Q: What surface does this nanobody cover?

A: It sits on a DUF4314 domain-containing protein from Streptomycetaceae, covering glutamate-rich strands and neighbouring loops and helices. All structures and binding effects here are predictions; none is a measurement.

Q: The target sequence is: MLLARVVQTCSGHPSQWDAWTADGQYLYLRYRHGEGCVERHPGPYTDTQETWDDGLSALVVEWDDGTERGVISLEDFLTASGRPALAPGASVSVGTGLGGR

The starting nanobody, numbered sequentially along its chain, is: QVQLVESGGGLVQAGGSLRLSCAASGRTSSFRAMGWFRQAPGKEREFVAAIRLSTGRTYYADSVKGRFTISRDNAKNTVYLQMNSLKPEDTAVYYCAASNTPDDPEAEEEYVYWGQGTQVTVSS

Backbone model:
Amino acid sequence: MLLARVVQTCSGHPSQWDAWTADGQYLYLRYRHGEGCVERHPGPYTDTQETWDDGLSALVVEWDDGTERGVISLEDFLTASGRPALAPGASVSVGTGLGGR
Amino acid sequence: QVQLVESGGGLVQAGGSLRLSCAASGRTSSFRAMGWFRQAPGKEREFVAAIRLSTGRTYYADSVKGRFTISRDNAKNTVYLQMNSLKPEDTAVYYCAASNTPDDPEAEEEYVYWGQGTQVTVSS
Repeated sequence: MLLARVVQTCSGHPSQWDAWTADGQYLYLRYRHGEGCVERHPGPYTDTQETWDDGLSALVVEWDDGTERGVISLEDFLTASGRPALAPGASVSVGTGLGGR
Repeated sequence: QVQLVESGGGLVQAGGSLRLSCAASGRTSSFRAMGWFRQAPGKEREFVAAIRLSTGRTYYADSVKGRFTISRDNAKNTVYLQMNSLKPEDTAVYYCAASNTPDDPEAEEEYVYWGQGTQVTVSS
């Protein structure tokens, strides 16, 4: 699973990113209290709360590193997740916190 | 079509123990956390304990830490609450709940599925 675009939506407590594959699959990335999570959500993202409420999100990976940290770099997050990786030439940026709008 | 069914409530003397069970049925594959909340007469419902279903990480309200233990059996889609050293202030209706979000497992607003509740009464 290769990410073509990653936008940081929160820099700490939690650390959070919106991410997309080249074919437009949305991934939700979050790190909070030592817990990391990567989820797929269907379609072009418009509202993760709606997909959670409808039970449509799919867990890719979740882990607990035993800490209470809420700050992690994207590189360390992806290494710990072990599954999504940056595609060559991926766009990585910092957003204003409006993921998927 | 999701159902959560609690069992194990009852009357117990202070210092005693009870074990609650919550069996989930239906479309449960989206569940990220299951937990217990309680509501005493005249009070707001409050968080008791939760467990992250994928990792087994547990969460407890300060008032129950060291006395209550949440556990899970993922094969049976069931969570348990072992309640030890019970006090009269633990008297409440205990609700099982399930959440689809990976976010705060202590936050009541994250839970979308709820059981009917089971009464726990602790006499002095």

What does the binder change T55I do?

A: Thr55, in CDR2, rests against target Glu62, Trp63 and Asp64. The change brings a predicted gain and becomes the baseline. Isoleucine trades Asp64 for Glu35, while binder Arg52 loses both its Glu62 salt bridge and a close approach to target Arg30. Extra hydrocarbon packing or eased charge repulsion may explain the gain.

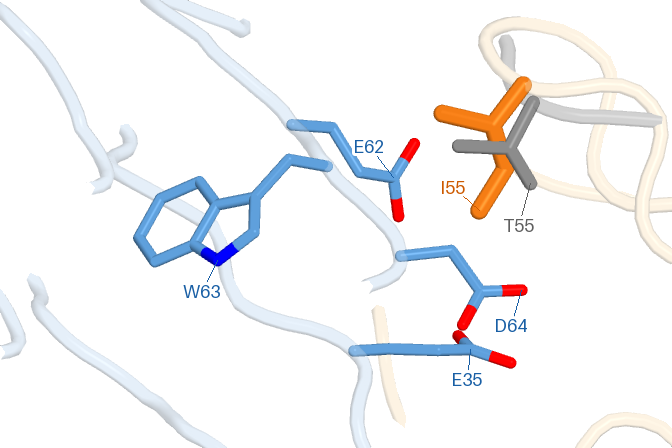
T55I near target Glu35, Glu62, Trp63 and Asp64, with the old side chain gray, the new one orange and target residues blue. The close-ups each come from a single predicted structure, whose polar contacts are dashed; a bond that most other predictions lack is treated as absent in the text.

Q: And R57Y?

A: Arg57, in CDR2, forms salt bridges with target Glu35, Asp64 and Glu68 and hydrogen-bonds to the His33 backbone. The predicted loss is large. Tyrosine touches only Asp64, and this acidic cluster probably needs a positive partner.

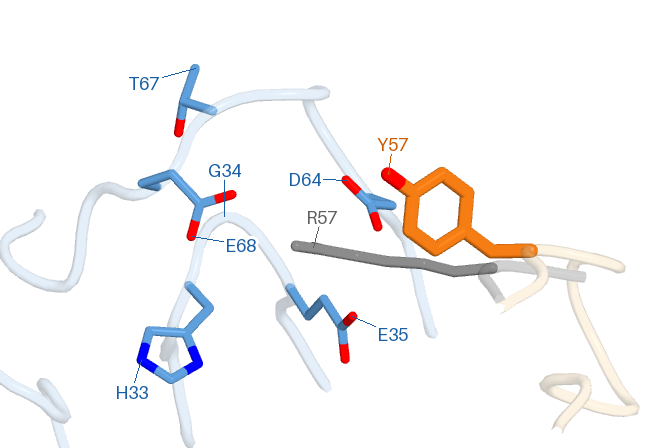
R57Y beside target His33, Glu35, Asp64 and Glu68.

Q: What about R32K+R57Y+P102T?

A: Besides Arg57, this replaces the binder's CDR1 Arg32, which pairs with target Glu39 and Glu62, and CDR3 Pro102, which lies against target Arg30, Cys37, Glu39 and Trp52. A large predicted loss follows, with no reliable pose. R57Y is damaging alone, so the other two cannot be judged.

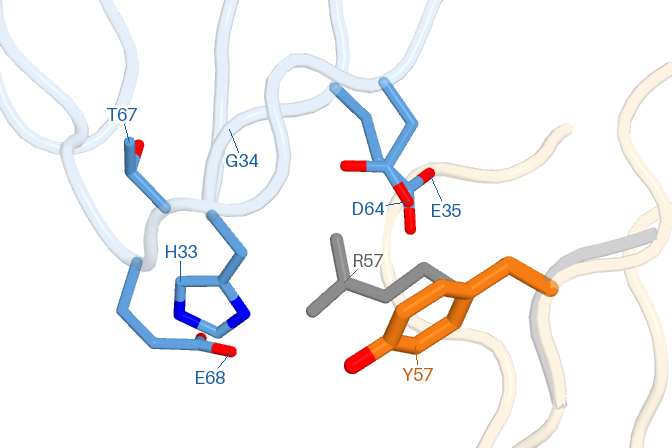
R57Y laid onto the earlier pose, near target Glu35, Asp64 and Glu68.

Q: How does S30N+I55A fare?

A: Binder Ser30, in CDR1, touches target Gly55, and Ile55 meets target Glu35, Glu62 and Trp63. This is a large predicted loss, and the placement becomes uncertain. Alanine may leave a gap, or asparagine may crowd the glycine.

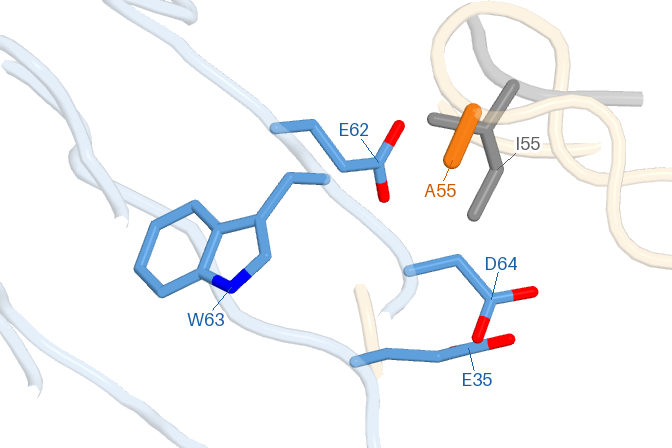
I55A with target Glu35, Glu62, Trp63 and Asp64.

Q: What happens with R52S+N100A+D104Y?

A: Binder Arg52, in CDR2, pairs with target Glu35. In CDR3, Asn100 hydrogen-bonds to the backbone of target Trp52, and Asp104 grazes target Arg32. The candidate shows a large predicted loss and no dependable pose, plausibly because two polar anchors go at once.

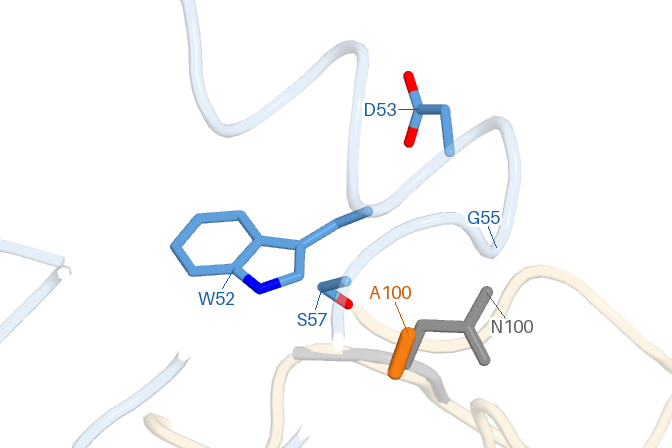
N100A laid onto the earlier pose, near target Trp52, Asp53 and Gly55.

Q: And I55H?

A: Binder Ile55 contacts target Glu35, Glu62 and Trp63. Histidine gives a large predicted loss. It hydrogen-bonds to Glu35, but binder Arg57 loses its salt bridge there, and binder Arg32 loses Glu62. The new bond seems to displace more valuable ones.

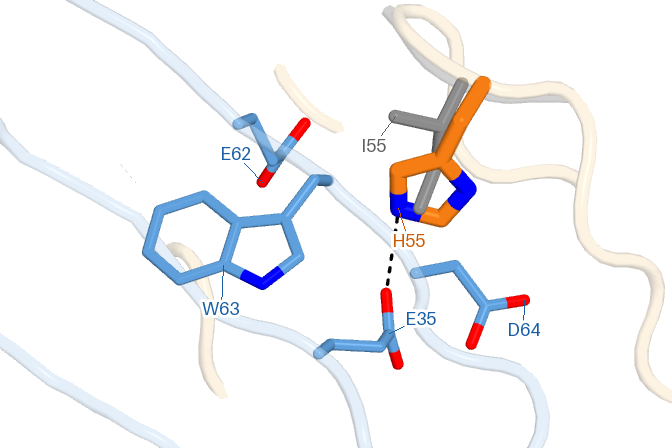
I55H among target Glu35, Glu62, Trp63 and Asp64.

Q: What does Y59E+D104F do?

A: Binder Tyr59, in CDR2, hydrogen-bonds to target Glu35, while Asp104 only brushes target Arg32. The result is a predicted loss. Phe104 packs against that arginine, but Glu59 finds no lasting partner, and binder Arg57 lets go of His33 and Glu68. Adding an acid beside an acidic patch is a plausible cause, though untested alone.

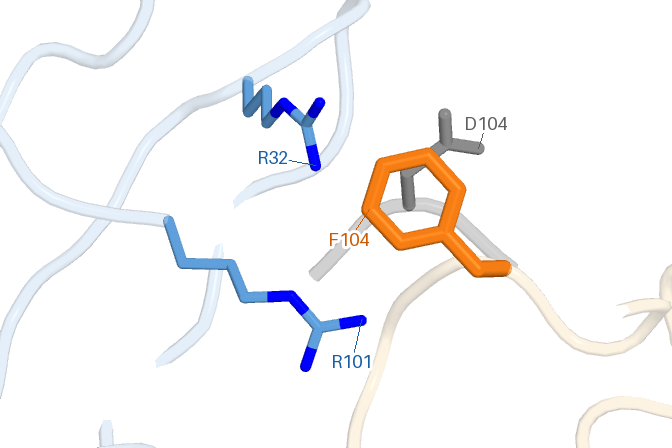
D104F near target Arg32 and Arg101.

Q: What about P102M+D104A?

A: Binder Pro102 nestles among target Arg30, Cys37, Glu39 and Trp52, whereas Asp104 hardly reaches target Arg32. The predicted loss is large, with no settled pose. Proline is the likelier cause, since it has more contacts and stiffens the loop.

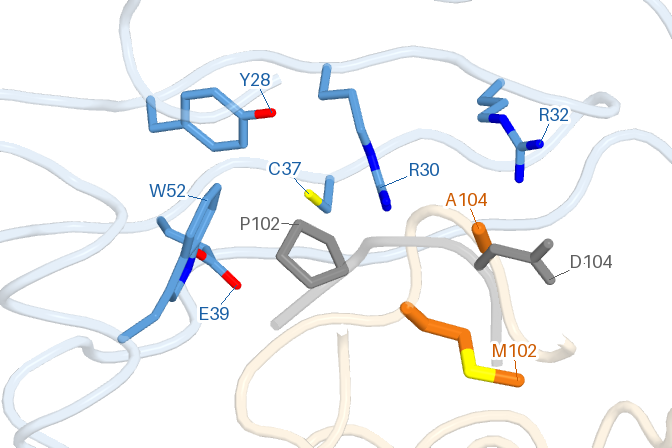
P102M+D104A with target Arg30, Arg32, Cys37, Glu39 and Trp52.

Q: And R52E?

A: Binder Arg52 forms a salt bridge with target Glu35. Reversing its charge causes a large predicted loss and leaves no credible pose. Attraction presumably turns into repulsion.

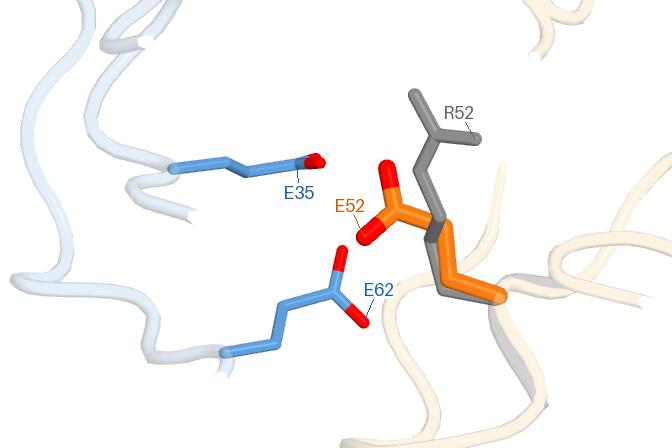
R52E laid onto the earlier pose, beside target Glu35 and Glu62.

Q: How does S30A+I55T+D103F fare?

A: Binder Ser30 touches target Gly55, Ile55 meets Glu35, Glu62 and Trp63, and CDR3 Asp103 pairs with target Arg30 and Arg101. Together the changes yield a predicted gain and form the new baseline. Ala30 keeps Gly55, the restored Thr55 regains its starting contacts, and Phe103 packs against target Arg30, Trp52 and Arg101. An aromatic ring may suit these flat side chains better than a charge does, but no change can claim the credit alone.

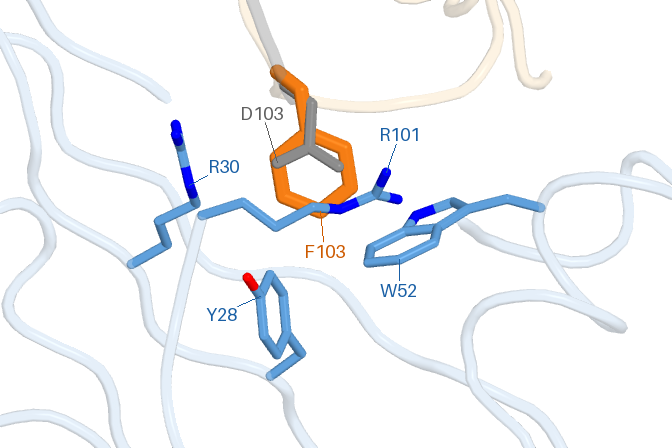
D103F among target Tyr28, Arg30, Trp52 and Arg101.

Q: What happens with R27L+R32N+R52G?

A: The binder's CDR1 Arg27 skims target Asp54, Gly55 and Leu56. Its Arg32 pairs with Glu39 and Glu62, and its Arg52 with Glu35 and Glu62. A large predicted loss results, with no trustworthy pose, probably because those glutamates lose their positive partners.

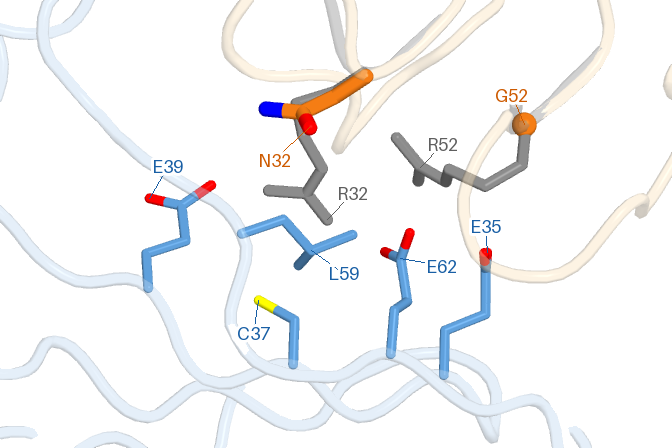
R32N+R52G laid onto the earlier pose, near target Glu35, Glu39 and Glu62.

Q: And R32F+Y59L+P102Y?

A: Binder Arg32 pairs with target Glu39 and Glu62, Tyr59 bonds to Glu35, and Pro102 contacts target Arg30, Cys37 and Trp52. This candidate suffers a large predicted loss and cannot be placed reliably. The replacements at 32 and 59 cannot make those polar bonds, and tyrosine may be too bulky at 102.

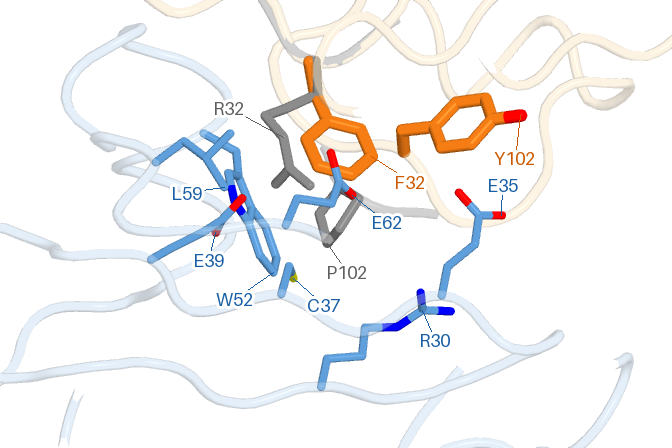
P102Y+R32F laid onto the earlier pose, near target Arg30, Cys37, Glu39, Trp52 and Glu62.

Q: What does S54V+S99M do?

A: Binder Ser54, in CDR2, hydrogen-bonds to target Glu62, while Ser99, in CDR3, has no consistent target contact. The pair gives a predicted gain and is carried forward as the baseline. Val54 gives up the bond and packs against target Leu59, a hydrophobic match that may help. Met99 also makes no steady contact, so any contribution from it is unexplained.

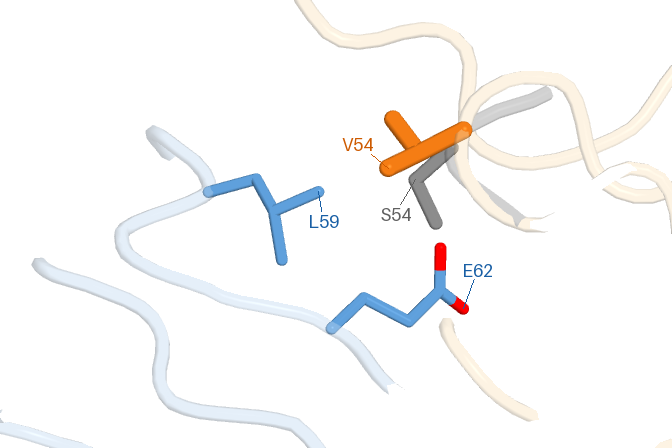
S54V beside target Leu59 and Glu62.

Q: What about V54H+T55R+R57H?

A: Binder Val54 touches target Leu59, Thr55 touches Glu62 and Trp63, and Arg57 holds Glu35, Asp64, Glu68 and the His33 backbone. The outcome is a large predicted loss. His54 and Arg55 keep their predecessors' partners, but His57 manages only a hydrogen bond to Asp64. Arg55 forms no salt bridge, so moving the charge apparently fails to compensate.

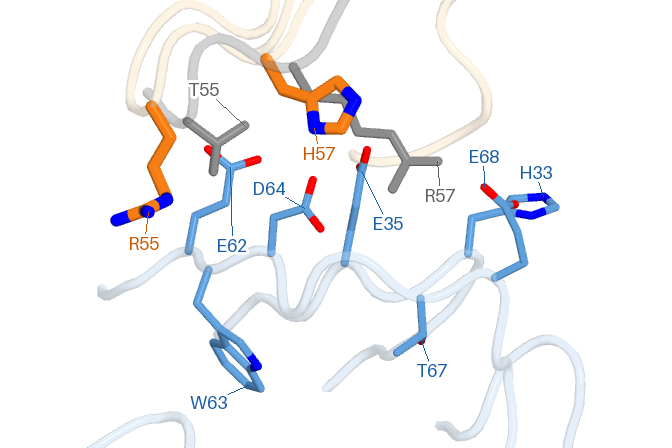
R57H+T55R near target Glu35, Glu62, Trp63, Asp64 and Glu68.

Q: And T101S?

A: Binder Thr101, in CDR3, leans on target Trp52. Predicted binding is essentially unchanged, and the baseline keeps threonine. Serine makes the same contact, suggesting that the methyl group matters little.

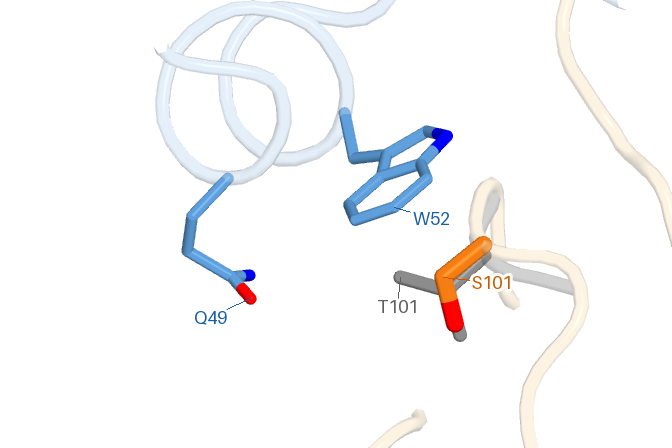
T101S with target Gln49 and Trp52.

Q: How does R32S+R57Y+E110K fare?

A: Binder Arg32 pairs with target Glu39 and Glu62 and touches Cys37 and Leu59. Arg57 holds the acidic cluster, and CDR3 Glu110 pairs with target Arg101. The predicted loss is large, and no convincing pose emerges. All three changes remove salt-bridge partners, though R57Y alone could account for much of it.

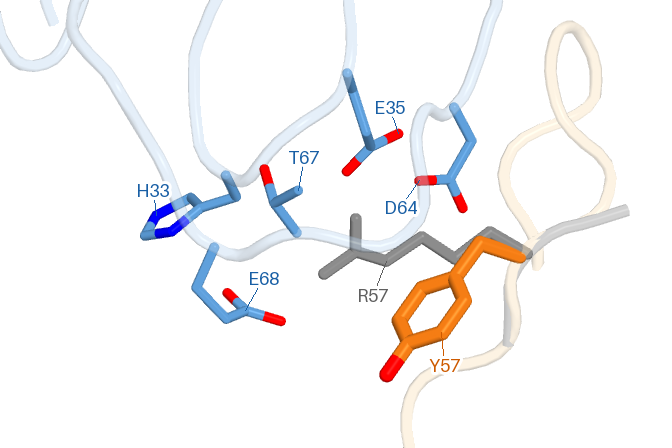
R57Y laid onto the earlier pose, by target His33, Glu35, Asp64 and Glu68.

Q: What happens with P102G?

A: Binder Pro102 fits against target Arg30, Cys37 and Trp52. Glycine produces a large predicted loss. That packing disappears, leaving only a backbone hydrogen bond to Arg30. The ring probably supplies both a close fit and loop rigidity.

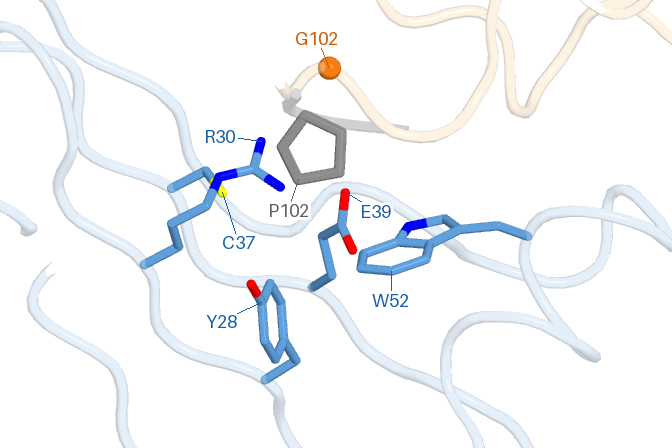
P102G among target Arg30, Cys37, Glu39 and Trp52.

Q: And T55Y+R57T+Y59W?

A: Binder Thr55 touches target Glu62 and Trp63, Arg57 engages the acidic cluster, and Tyr59 bonds to Glu35. There is a large predicted loss, with the pose left unresolved. Removing Arg57 is the likeliest cause, and the larger rings may add crowding.

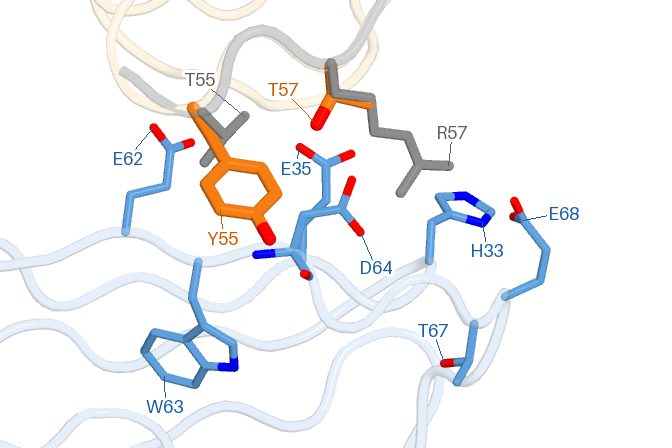
T55Y+R57T laid onto the earlier pose, near target Glu35, Glu62, Trp63 and Asp64.

Q: What does V54I+P102I+F103Y do?

A: Binder Val54 touches target Leu59, Pro102 contacts target Arg30, Cys37 and Trp52, and Phe103 meets target Arg30, Trp52 and Arg101. The candidate shows a large predicted loss. Ile54 adds Glu62 and Tyr103 keeps the same partners, but Ile102 loses Trp52 and binder Arg57 loses its Glu35 salt bridge. Replacing proline is suspect, given the glycine result.

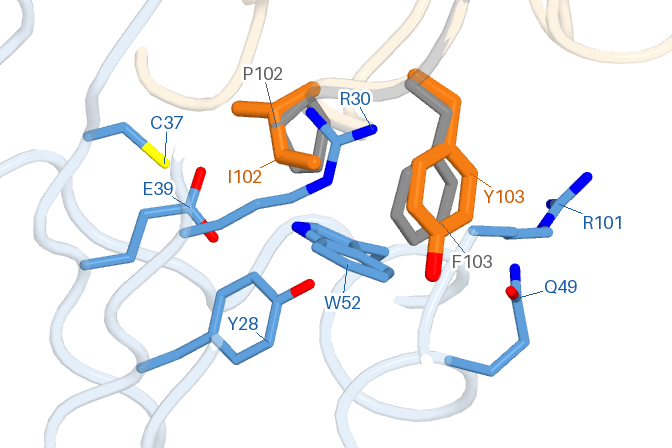
P102I+F103Y with target Arg30, Cys37, Trp52 and Arg101.

Q: Which design comes out best?

A: The one carrying S30A+S54V+S99M+D103F, with position 55 back at threonine. It shows a large predicted gain over the start, and its interface is modelled with confidence.

Its sequence is: QVQLVESGGGLVQAGGSLRLSCAASGRTSAFRAMGWFRQAPGKEREFVAAIRLVTGRTYYADSVKGRFTISRDNAKNTVYLQMNSLKPEDTAVYYCAAMNTPFDPEAEEEYVYWGQGTQVTVSS

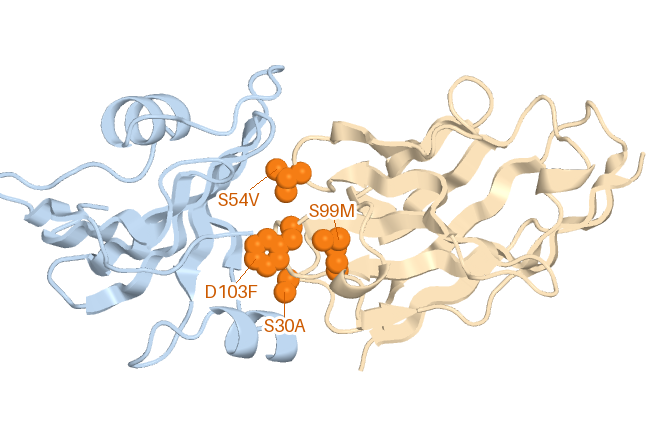
The final complex, with the target pale blue, the binder pale orange and side chains that differ from the start as orange spheres.

Q: What does this target want from a binder?

A: The predictions favor arginines facing its acids: binder Arg57 for Glu35, Asp64 and Glu68, Arg52 for Glu35 and Glu62, and Arg32 for Glu39 and Glu62. Single changes support the first two, while Arg32 is only tested in combinations. Binder Tyr59 adds a hydrogen bond to Glu35.

They also favor close packing around target Trp52 and Arg30, with proline at binder position 102 and probably phenylalanine at 103. Binder Asn100 bonds to the Trp52 backbone, and position 101 accepts threonine or serine. Valine at binder position 54 appears to suit target Leu59, and a branched threonine or isoleucine suits 55.

The predictions argue against acids facing the glutamates, histidine at 55, replacing Pro102, and new contacts that cost Arg57 its hold on target Glu35.